# Reading a nanobody interface on a fungal DRBM protein

The target is a DRBM domain-containing protein from Sistotremastrum, possibly one domain of it: MPGQTEWQRFQALIRAHQFQTDDYLNKLNELAQQNHINLTWNDTSDGPSHDKLWQSYPTVGGEALGKFLQAAANRQAARGLSAREVYSQIRGL

The starting binder is a 113-residue nanobody: EVQLVESGGGVVQPGGSLRLSCVASRIISRIYSMAWYRQTPGNQRDWLATITRRGTTFYADSVKGRFTVSRDNAKNTVYLQMNSLRPEDTALYYCRDPVYNYWGQGTLVTVSS

The predicted pose of the binder on its target:
């Protein structure tokens, strides 16, 4: 019987769905929404305003997944890189 | 030039402790985040722990409660305190800066009686 966490369920969904685009952030958010997975993104920034670095990682079903932390010059880019890392690692790419 | 250097590996009996250090080069002005991995022969590198710029920590289930990651920003250093070591913890341990994708050379930990 299912003792699966929401993160385990989301991993299975990612393995079953090959994305046909490199917009991993939107595709993961869409997949999570369609399957009632609680996916949120944790963002922080550091550094001076002209050289700010953003870091992002996901939380799935209350499980903070720091393994997938990535960074970029803006929040959406950091989320995008983190989403790409999730997709790539789970699909074995 | 080498950007990250691990140290503190060695031989220890089961149940023992070791503290690993990961020192960033002076050229790297600050560590934003740091991760620890380990690798056994014939296997992929396994993620163990991450510490963020602000000190938030994450751990793989296999090491929760036994390993602690910490940082000293003044020394540009991240540590991995390893307690209650087991023979299956024997591996080459790496630090990785996921922001810049730098890896250290690794430090060997051997747990055997």
């Amino acid at each position: 019987m299912p003792g699966q966490t929401e993160w385990q369920r989301f991993q299975a969904l990612i393995r079953a769905h090959q994305f046909q685009t490199d917009d991993y952030l939107n595709k993961l958010n869409e997949l999570a929404q369609q399957n009632h997975i609680n996916l949120t993104w944790n963002d922080t920034s550091d550094g001076p305003s002209h050289d700010k670095l953003w870091q992002s990682y996901p939380t799935v079903g209350g499980e903070a997944l720091g393994k997938f932390l990535q960074a970029a010059a803006n929040r959406q880019a950091a989320r995008g890189l983190s989403a790409r890392e999730v997709y790539s690692q789970i699909r074995g790419l | 030039e080498v950007q990250l250097v691990e140290s503190g590996g060695g031989v220890v009996q089961p149940g023992g402790s070791l503290r690993l250090s990961c020192v960033a080069s002076r050229i790297i002005s600050r560590i934003y985040s740091m991760a620890w991995y380990r690798q056994t022969p014939g296997n992929q590198r396994d993620w163990l722990a991450t510490i963020t710029r602000r000190g938030t920590t994450f751990y793989a289930d296999s090491v929760k409660g036994r390993f602690t990651v910490s940082r000293d920003n003044a020394k540009n250093t991240v540590y991995l305190q390893m307690n209650s070591l087991r023979p299956e913890d024997t591996a080459l341990y790496y630090c990785r800066d996921p922001v810049y994708n730098y890896w250290g050379q690794g430090t060997l930990v051997t747990v055997s009686s």

Numbering is sequential along each chain, not by an antibody scheme. All structures and binding outcomes here are computed, and none is measured.

The site is a set of target strands and adjoining loops. The binder's CDR1 rests Tyr32 on target Asp46 and Leu53, while its Ser33 hydrogen-bonds to target Gln55. From CDR2, Arg53 forms a salt bridge with target Asp46, and Phe58 covers target Tyr57, Ala64 and Gly66. Val99 in CDR3 touches target Leu53 and Ala71, and framework Trp47 lies against target Lys67.

Each design edits the incumbent, the best design so far, initially the starting binder.

## 1. Y32R+V99I

How does Y32R+V99I stack up against the incumbent on predicted binding?

Result: Behind it. Binder Arg32 holds neither of tyrosine's contacts with target Asp46 and Leu53, and binder Ile99 keeps target Ala71 but loses Leu53. Uncovering that hydrophobic leucine is a plausible cost.

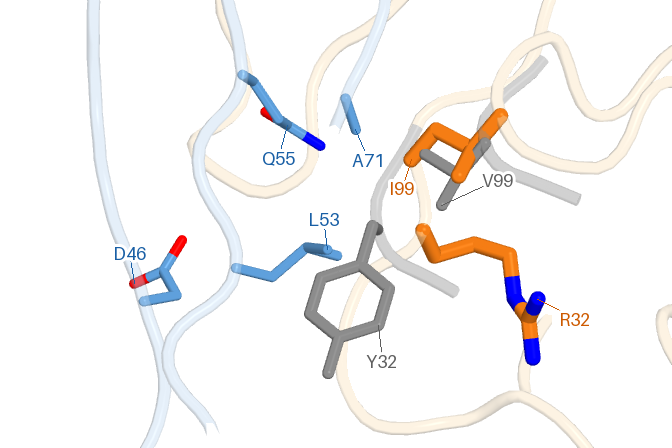
Y32R and V99I near target Asp46, Leu53, Gln55 and Ala71, with old side chains gray, new ones orange and target residues blue. Dashes in these pictures mark polar contacts in a single prediction; the text follows the consensus of the predictions, so the two can differ.

## 2. Y32R+R54H

Does Y32R+R54H compromise predicted recognition of the target?

Result: Yes. The edits remove binder Tyr32's ring and CDR2's Arg54, which hydrogen-bonds to the backbone of target Ser45. No reliable binding geometry emerges, so the new contacts are unknown.

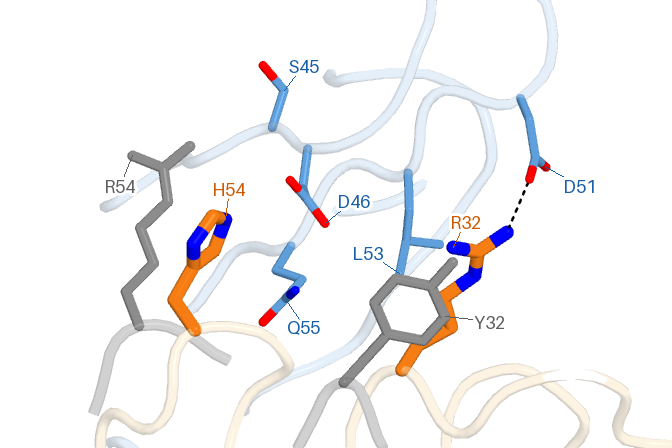
Y32R and R54H near target Ser45, Asp46 and Leu53.

## 3. Y32V+T50Q+R53F+F58I

Were the binder to carry Y32V+T50Q+R53F+F58I, how would it be expected to fare?

Result: Worse than the incumbent. In CDR2, Phe53 spreads over target Thr44, Ser45, Asp46 and Gln55, and Gln50 reaches target Leu69. The added packing may not repay the loss of the Asp46 salt bridge and binder Ser33's hydrogen bond.

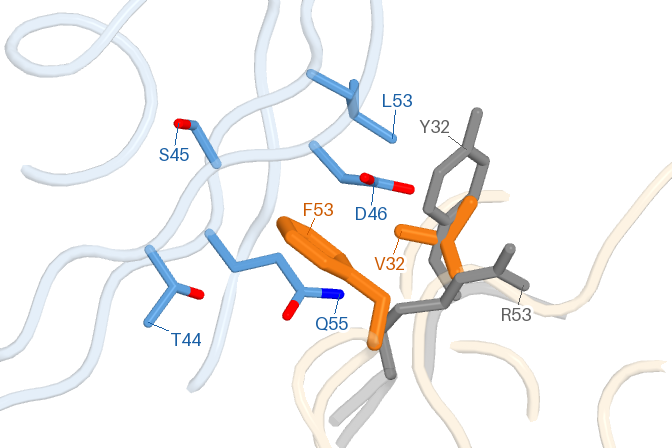
R53F and Y32V near target Thr44, Asp46, Leu53 and Gln55.

## 4. Y32V+F58I

Where does Y32V+F58I stand against the incumbent in predicted binding?

Result: Behind it, so these two edits from design 3 suffice for a setback. Binder Val32 keeps target Leu53 but not Asp46. Binder Ile58 retains phenylalanine's partners, yet binder Asp61 now sits near target Glu63, where like charges may repel.

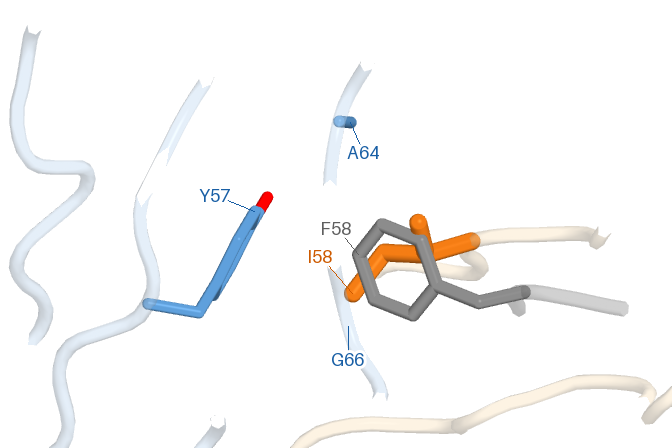
F58I near target Tyr57, Ala64 and Gly66.

## 5. R30I+Y32A+T52P+R54L

Is R30I+Y32A+T52P+R54L predicted to impair recognition?

Result: No, it is about unchanged, and the incumbent stays. Binder Ala32 only grazes the target, and Ser33 loses its hydrogen bond. Possibly compensating, binder Pro52 meets target Leu69, binder Leu54 meets target Asp46, and CDR3's Arg96 pairs with target Glu85.

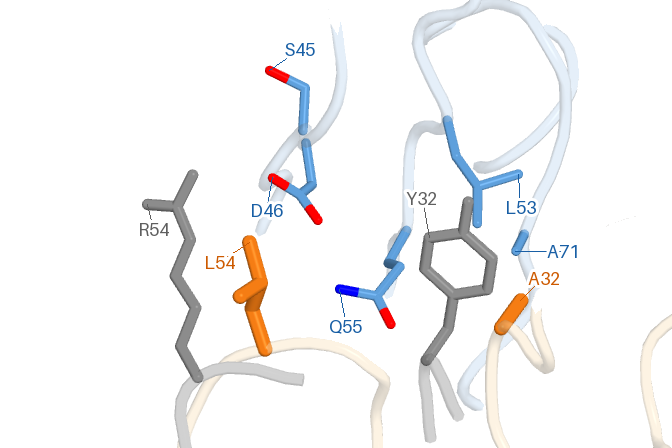
Y32A and R54L near target Ser45, Asp46 and Leu53.

## 6. T56G+V99I

With T56G+V99I, how would the binder fare in the prediction?

Result: Likely worse than the incumbent. CDR2 position 56 makes no lasting contact before or after, and binder Ile99 touches target Leu53 and Ala71 just as valine does. The contacts leave this decline unexplained.

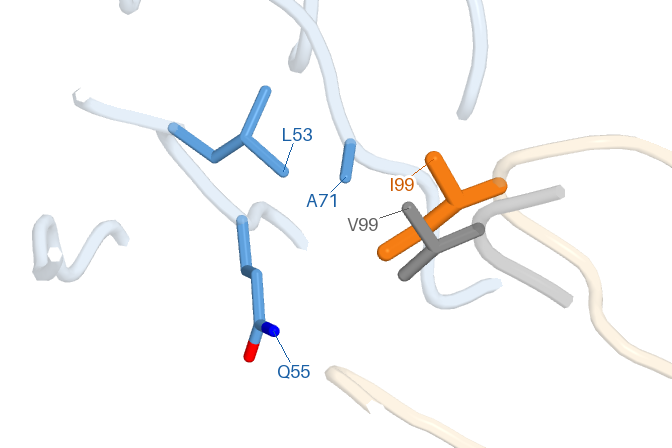
V99I near target Leu53, Gln55 and Ala71.

## 7. Y32F+F58L

How does Y32F+F58L compare with the incumbent on modelled binding?

Result: It trails. Lacking tyrosine's hydroxyl, binder Phe32 keeps target Leu53 but loses Asp46. Binder Leu58 loses target Ala64, and binder Asp61 again approaches target Glu63. Even conservative swaps seem to loosen this fit.

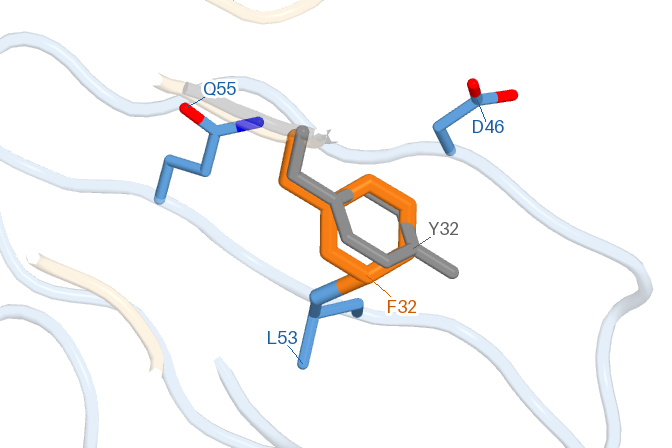
Y32F near target Asp46, Leu53 and Gln55.

## 8. F58G+P98I

Does F58G+P98I weaken predicted recognition?

Result: Yes, severely, and the binder cannot be placed with confidence. Glycine removes the binder ring covering target Tyr57, Ala64 and Gly66. CDR3's Pro98 only brushes target Leu69 and Gln70, though replacing it could alter the loop's shape.

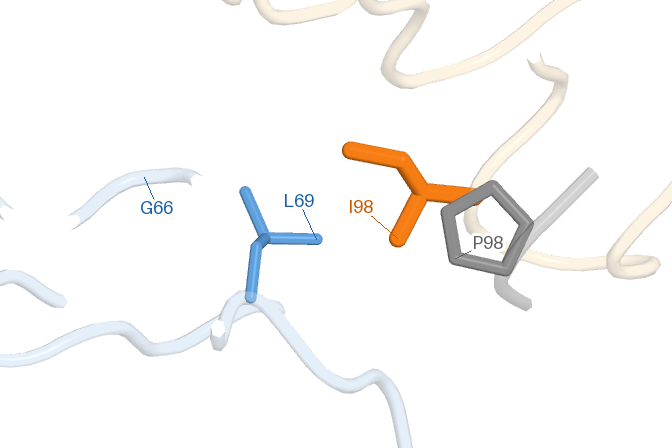
P98I near target Gly66 and Leu69.

## 9. Y32D+S33A+R53Y+N101G

What would be expected of a binder carrying Y32D+S33A+R53Y+N101G?

Result: Likely poorer binding than the incumbent's. Binder Ala33 has no hydroxyl for target Gln55, and binder Tyr53 lies against target Asp46 and Gly47 without arginine's salt bridge. Both polar losses may matter. CDR3 position 101 stays out of steady contact.

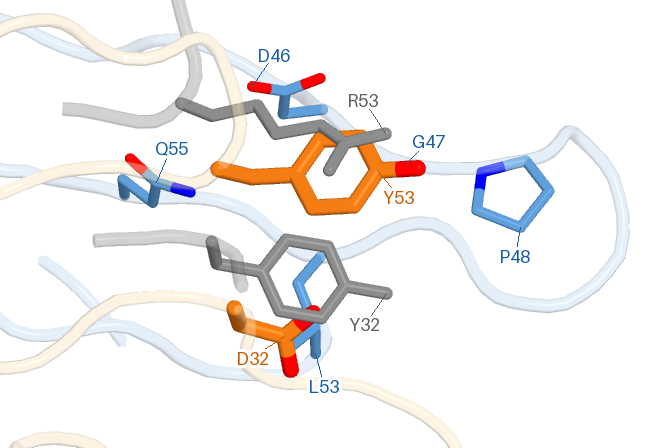
Y32D and R53Y near target Asp46, Gly47, Leu53 and Gln55.

## 10. Y32D+S33A

How does Y32D+S33A rank against the incumbent on predicted binding?

Result: Below it, even with binder Arg53 retained. Binder Asp32 touches target Leu53 and bonds to Gln55 through its backbone, but Ala33 loses serine's hydrogen bond. An acid may also be ill suited near target Asp46.

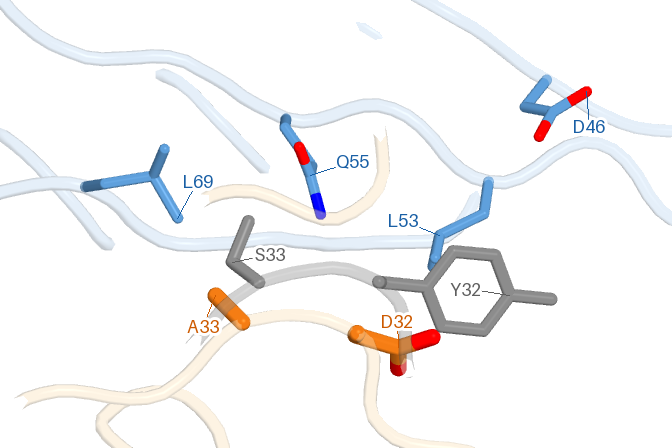
Y32D and S33A near target Asp46, Leu53, Gln55 and Leu69.

## 11. R30K+T52D+R53I+P98Y

Does R30K+T52D+R53I+P98Y compromise predicted recognition?

Result: No, recognition improves, and this design becomes the incumbent. CDR1's Lys30 takes over the salt bridge to target Asp46. Binder Asp52, replacing a barely engaged threonine, hydrogen-bonds to target Gln55, as does the backbone of binder Ile53, which also packs against target Thr44. Binder Tyr98 settles on target Leu69. A tighter hold on Gln55 may contribute, though no edit is isolated.

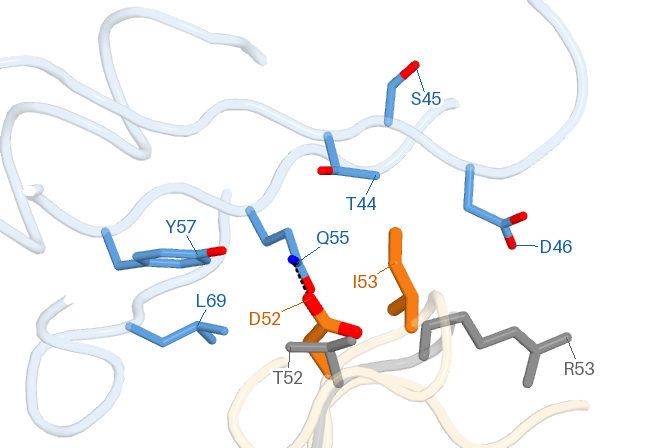
R53I and T52D near target Thr44, Asp46, Gln55 and Leu69.

## 12. D52N+R96P

Were the binder to carry D52N+R96P, how would it be predicted to fare?

Result: Far worse than the incumbent, with no dependable placement. Asparagine alters binder Asp52, a hydrogen-bond partner of target Gln55. Binder Arg96 hardly contacts target Gln70, but proline could distort the base of CDR3. Either edit may be responsible.

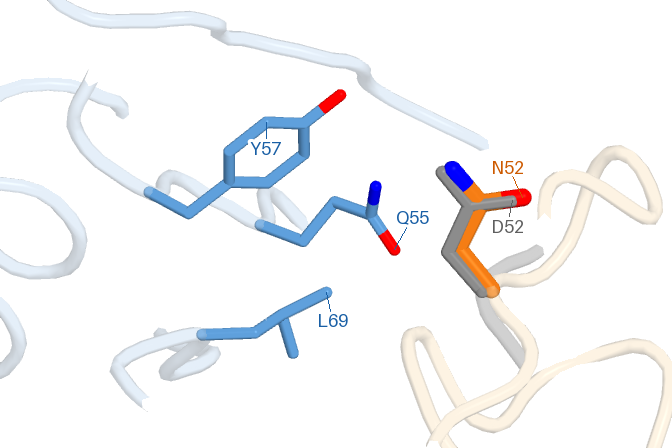
D52N, laid onto the incumbent's pose, near target Gln55, Tyr57 and Leu69.

## 13. K30R+S33L

How does K30R+S33L stack up against the incumbent on computed binding?

Result: Far behind it. Binder Arg30 drops the salt bridge to target Asp46. Binder Leu33 touches target Leu69 and Gln70 but cannot replace serine's bond to Gln55, and binder Tyr98 leaves Leu69. Position 33 may have little room for bulk.

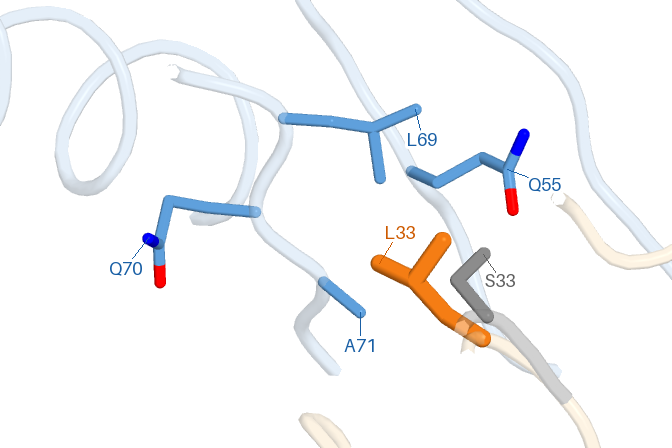
S33L near target Gln55, Leu69 and Gln70.

## 14. K30R+Y32D

Is recognition expected to suffer with K30R+Y32D?

Result: Yes. This time binder Arg30 keeps the salt bridge to target Asp46 and adds a bond to target Asp51's backbone. Suspicion therefore falls on binder Asp32, which gives up tyrosine's packing and brings negative charge toward an acidic patch.

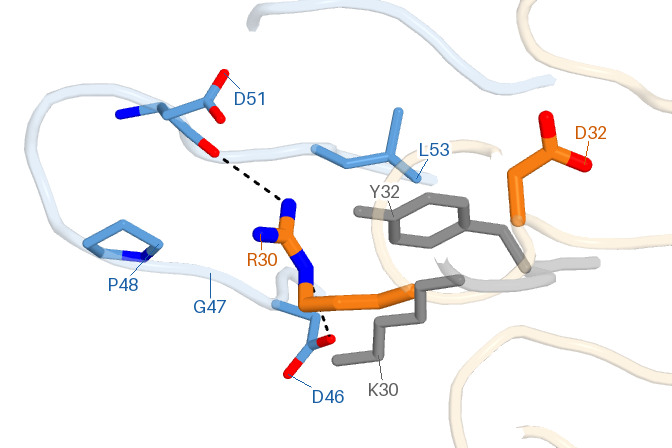
K30R and Y32D near target Asp46, Asp51 and Leu53.

## 15. S33R+Y98G

How would a binder with S33R+Y98G be expected to perform?

Result: Much worse than the incumbent. Binder Arg33 bonds to target Leu69's backbone instead of Gln55. Binder Gly98 gains a backbone bond with target Ala71 but surrenders the packing on Leu69. Binder Phe58 and Val99 also lose contacts, suggesting a disturbed fit.

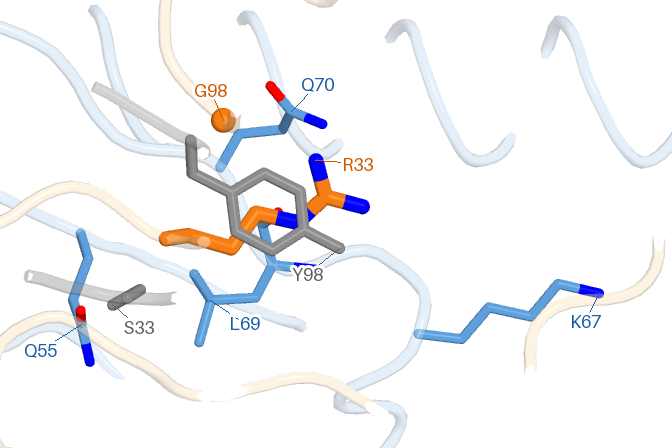
S33R and Y98G near target Gln55, Leu69 and Gln70.

## 16. Y32K+V99F

Where does Y32K+V99F stand against the incumbent on predicted binding?

Result: Ahead of it, making this the new incumbent. Binder Lys32 replaces Lys30 in the salt bridge to target Asp46. Binder Phe99 spans target Leu53, Trp54 and Ala71, where valine reaches only Leu53. The larger ring may make up for the hydrophobic cover lost with Tyr32.

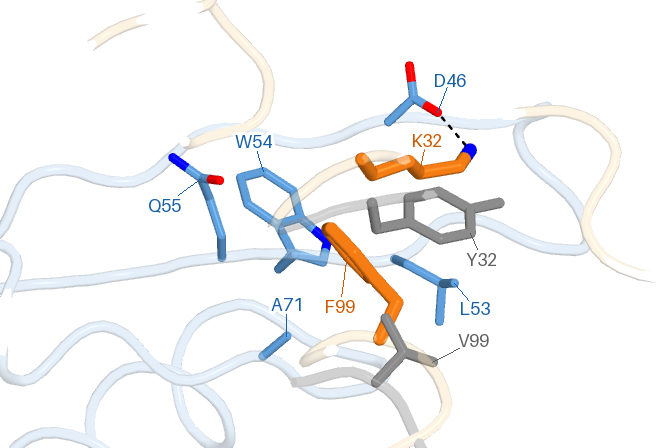
V99F and Y32K near target Asp46, Leu53, Trp54 and Ala71.

## 17. K30R+D52T+Y98P+F99V

Does K30R+D52T+Y98P+F99V compromise modelled recognition?

Result: Yes, heavily. All four edits restore starting residues. Binder Thr52 loses the hydrogen bond to target Gln55, and binder Val99 loses target Trp54, while binder Pro98 still touches target Leu69. Binder Lys32 and Ile53 remain, so they appear insufficient by themselves.

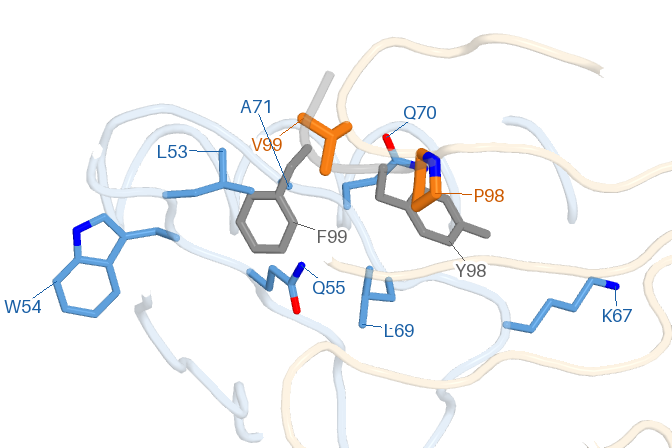
F99V and Y98P near target Leu53, Trp54, Leu69 and Ala71.

## 18. I53Y+Y98R

Were the binder to carry I53Y+Y98R, how would it fare in the prediction?

Result: Likely better than the incumbent, which it replaces. Binder Tyr53 adds what isoleucine's side chain cannot: hydrogen bonds to target Thr44 and the Ser45 backbone. Binder Arg98 keeps the packing on target Leu69, hydrogen-bonds to Lys67, Leu69, Gln70 and Ala71, largely along their backbone, and forms a salt bridge with target Glu85. Both networks plausibly help. Tyr53 also appears in the weaker design 9, so its neighbors may matter.

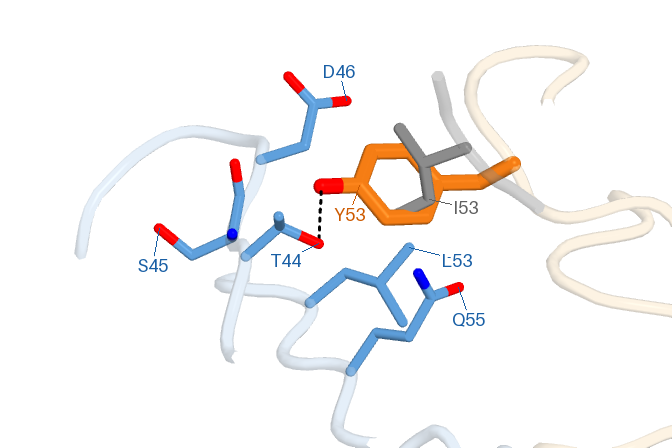
I53Y near target Thr44, Ser45, Asp46, Leu53 and Gln55.

## What this target wants from a binder

Design 18 is the best overall, with a confidently modelled interface and far better predicted binding than the start. It carries R30K+Y32K+T52D+R53Y+P98R+V99F: EVQLVESGGGVVQPGGSLRLSCVASRIISKIKSMAWYRQTPGNQRDWLATIDYRGTTFYADSVKGRFTVSRDNAKNTVYLQMNSLRPEDTALYYCRDRFYNYWGQGTLVTVSS

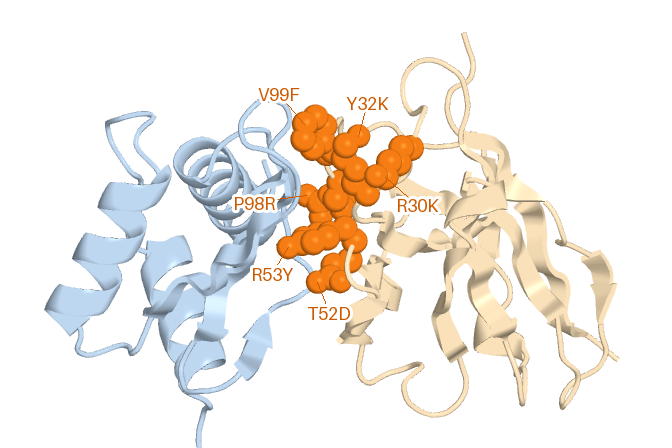
The final complex, with the target pale blue, the binder pale orange and side chains that differ from the start as orange spheres.

Because edits always come in groups, single-position preferences are inferences. The predictions favor surrounding target Gln55 with a small hydroxyl at binder position 33, aspartate at 52 and tyrosine at 53, whose hydroxyl can bond to the neighboring target strand. In CDR3, they favor arginine at 98, which joins Arg96 in pairing with target Glu85, and phenylalanine at 99 over target Leu53 and Ala71 to Ala73. Binder Trp47 and Phe58 cover the patch formed by target Tyr57, Gly66 and Lys67. Lysine suits binder position 32 alongside Phe99, although it ends up packing against target Leu53 with no steady salt bridge.

The predictions disfavor binder designs with aspartate or arginine at 32, alanine or bulky residues at 33, a nonaromatic residue at 58, or isoleucine at 99. They also warn against edits that remove Asp52 once it engages target Gln55.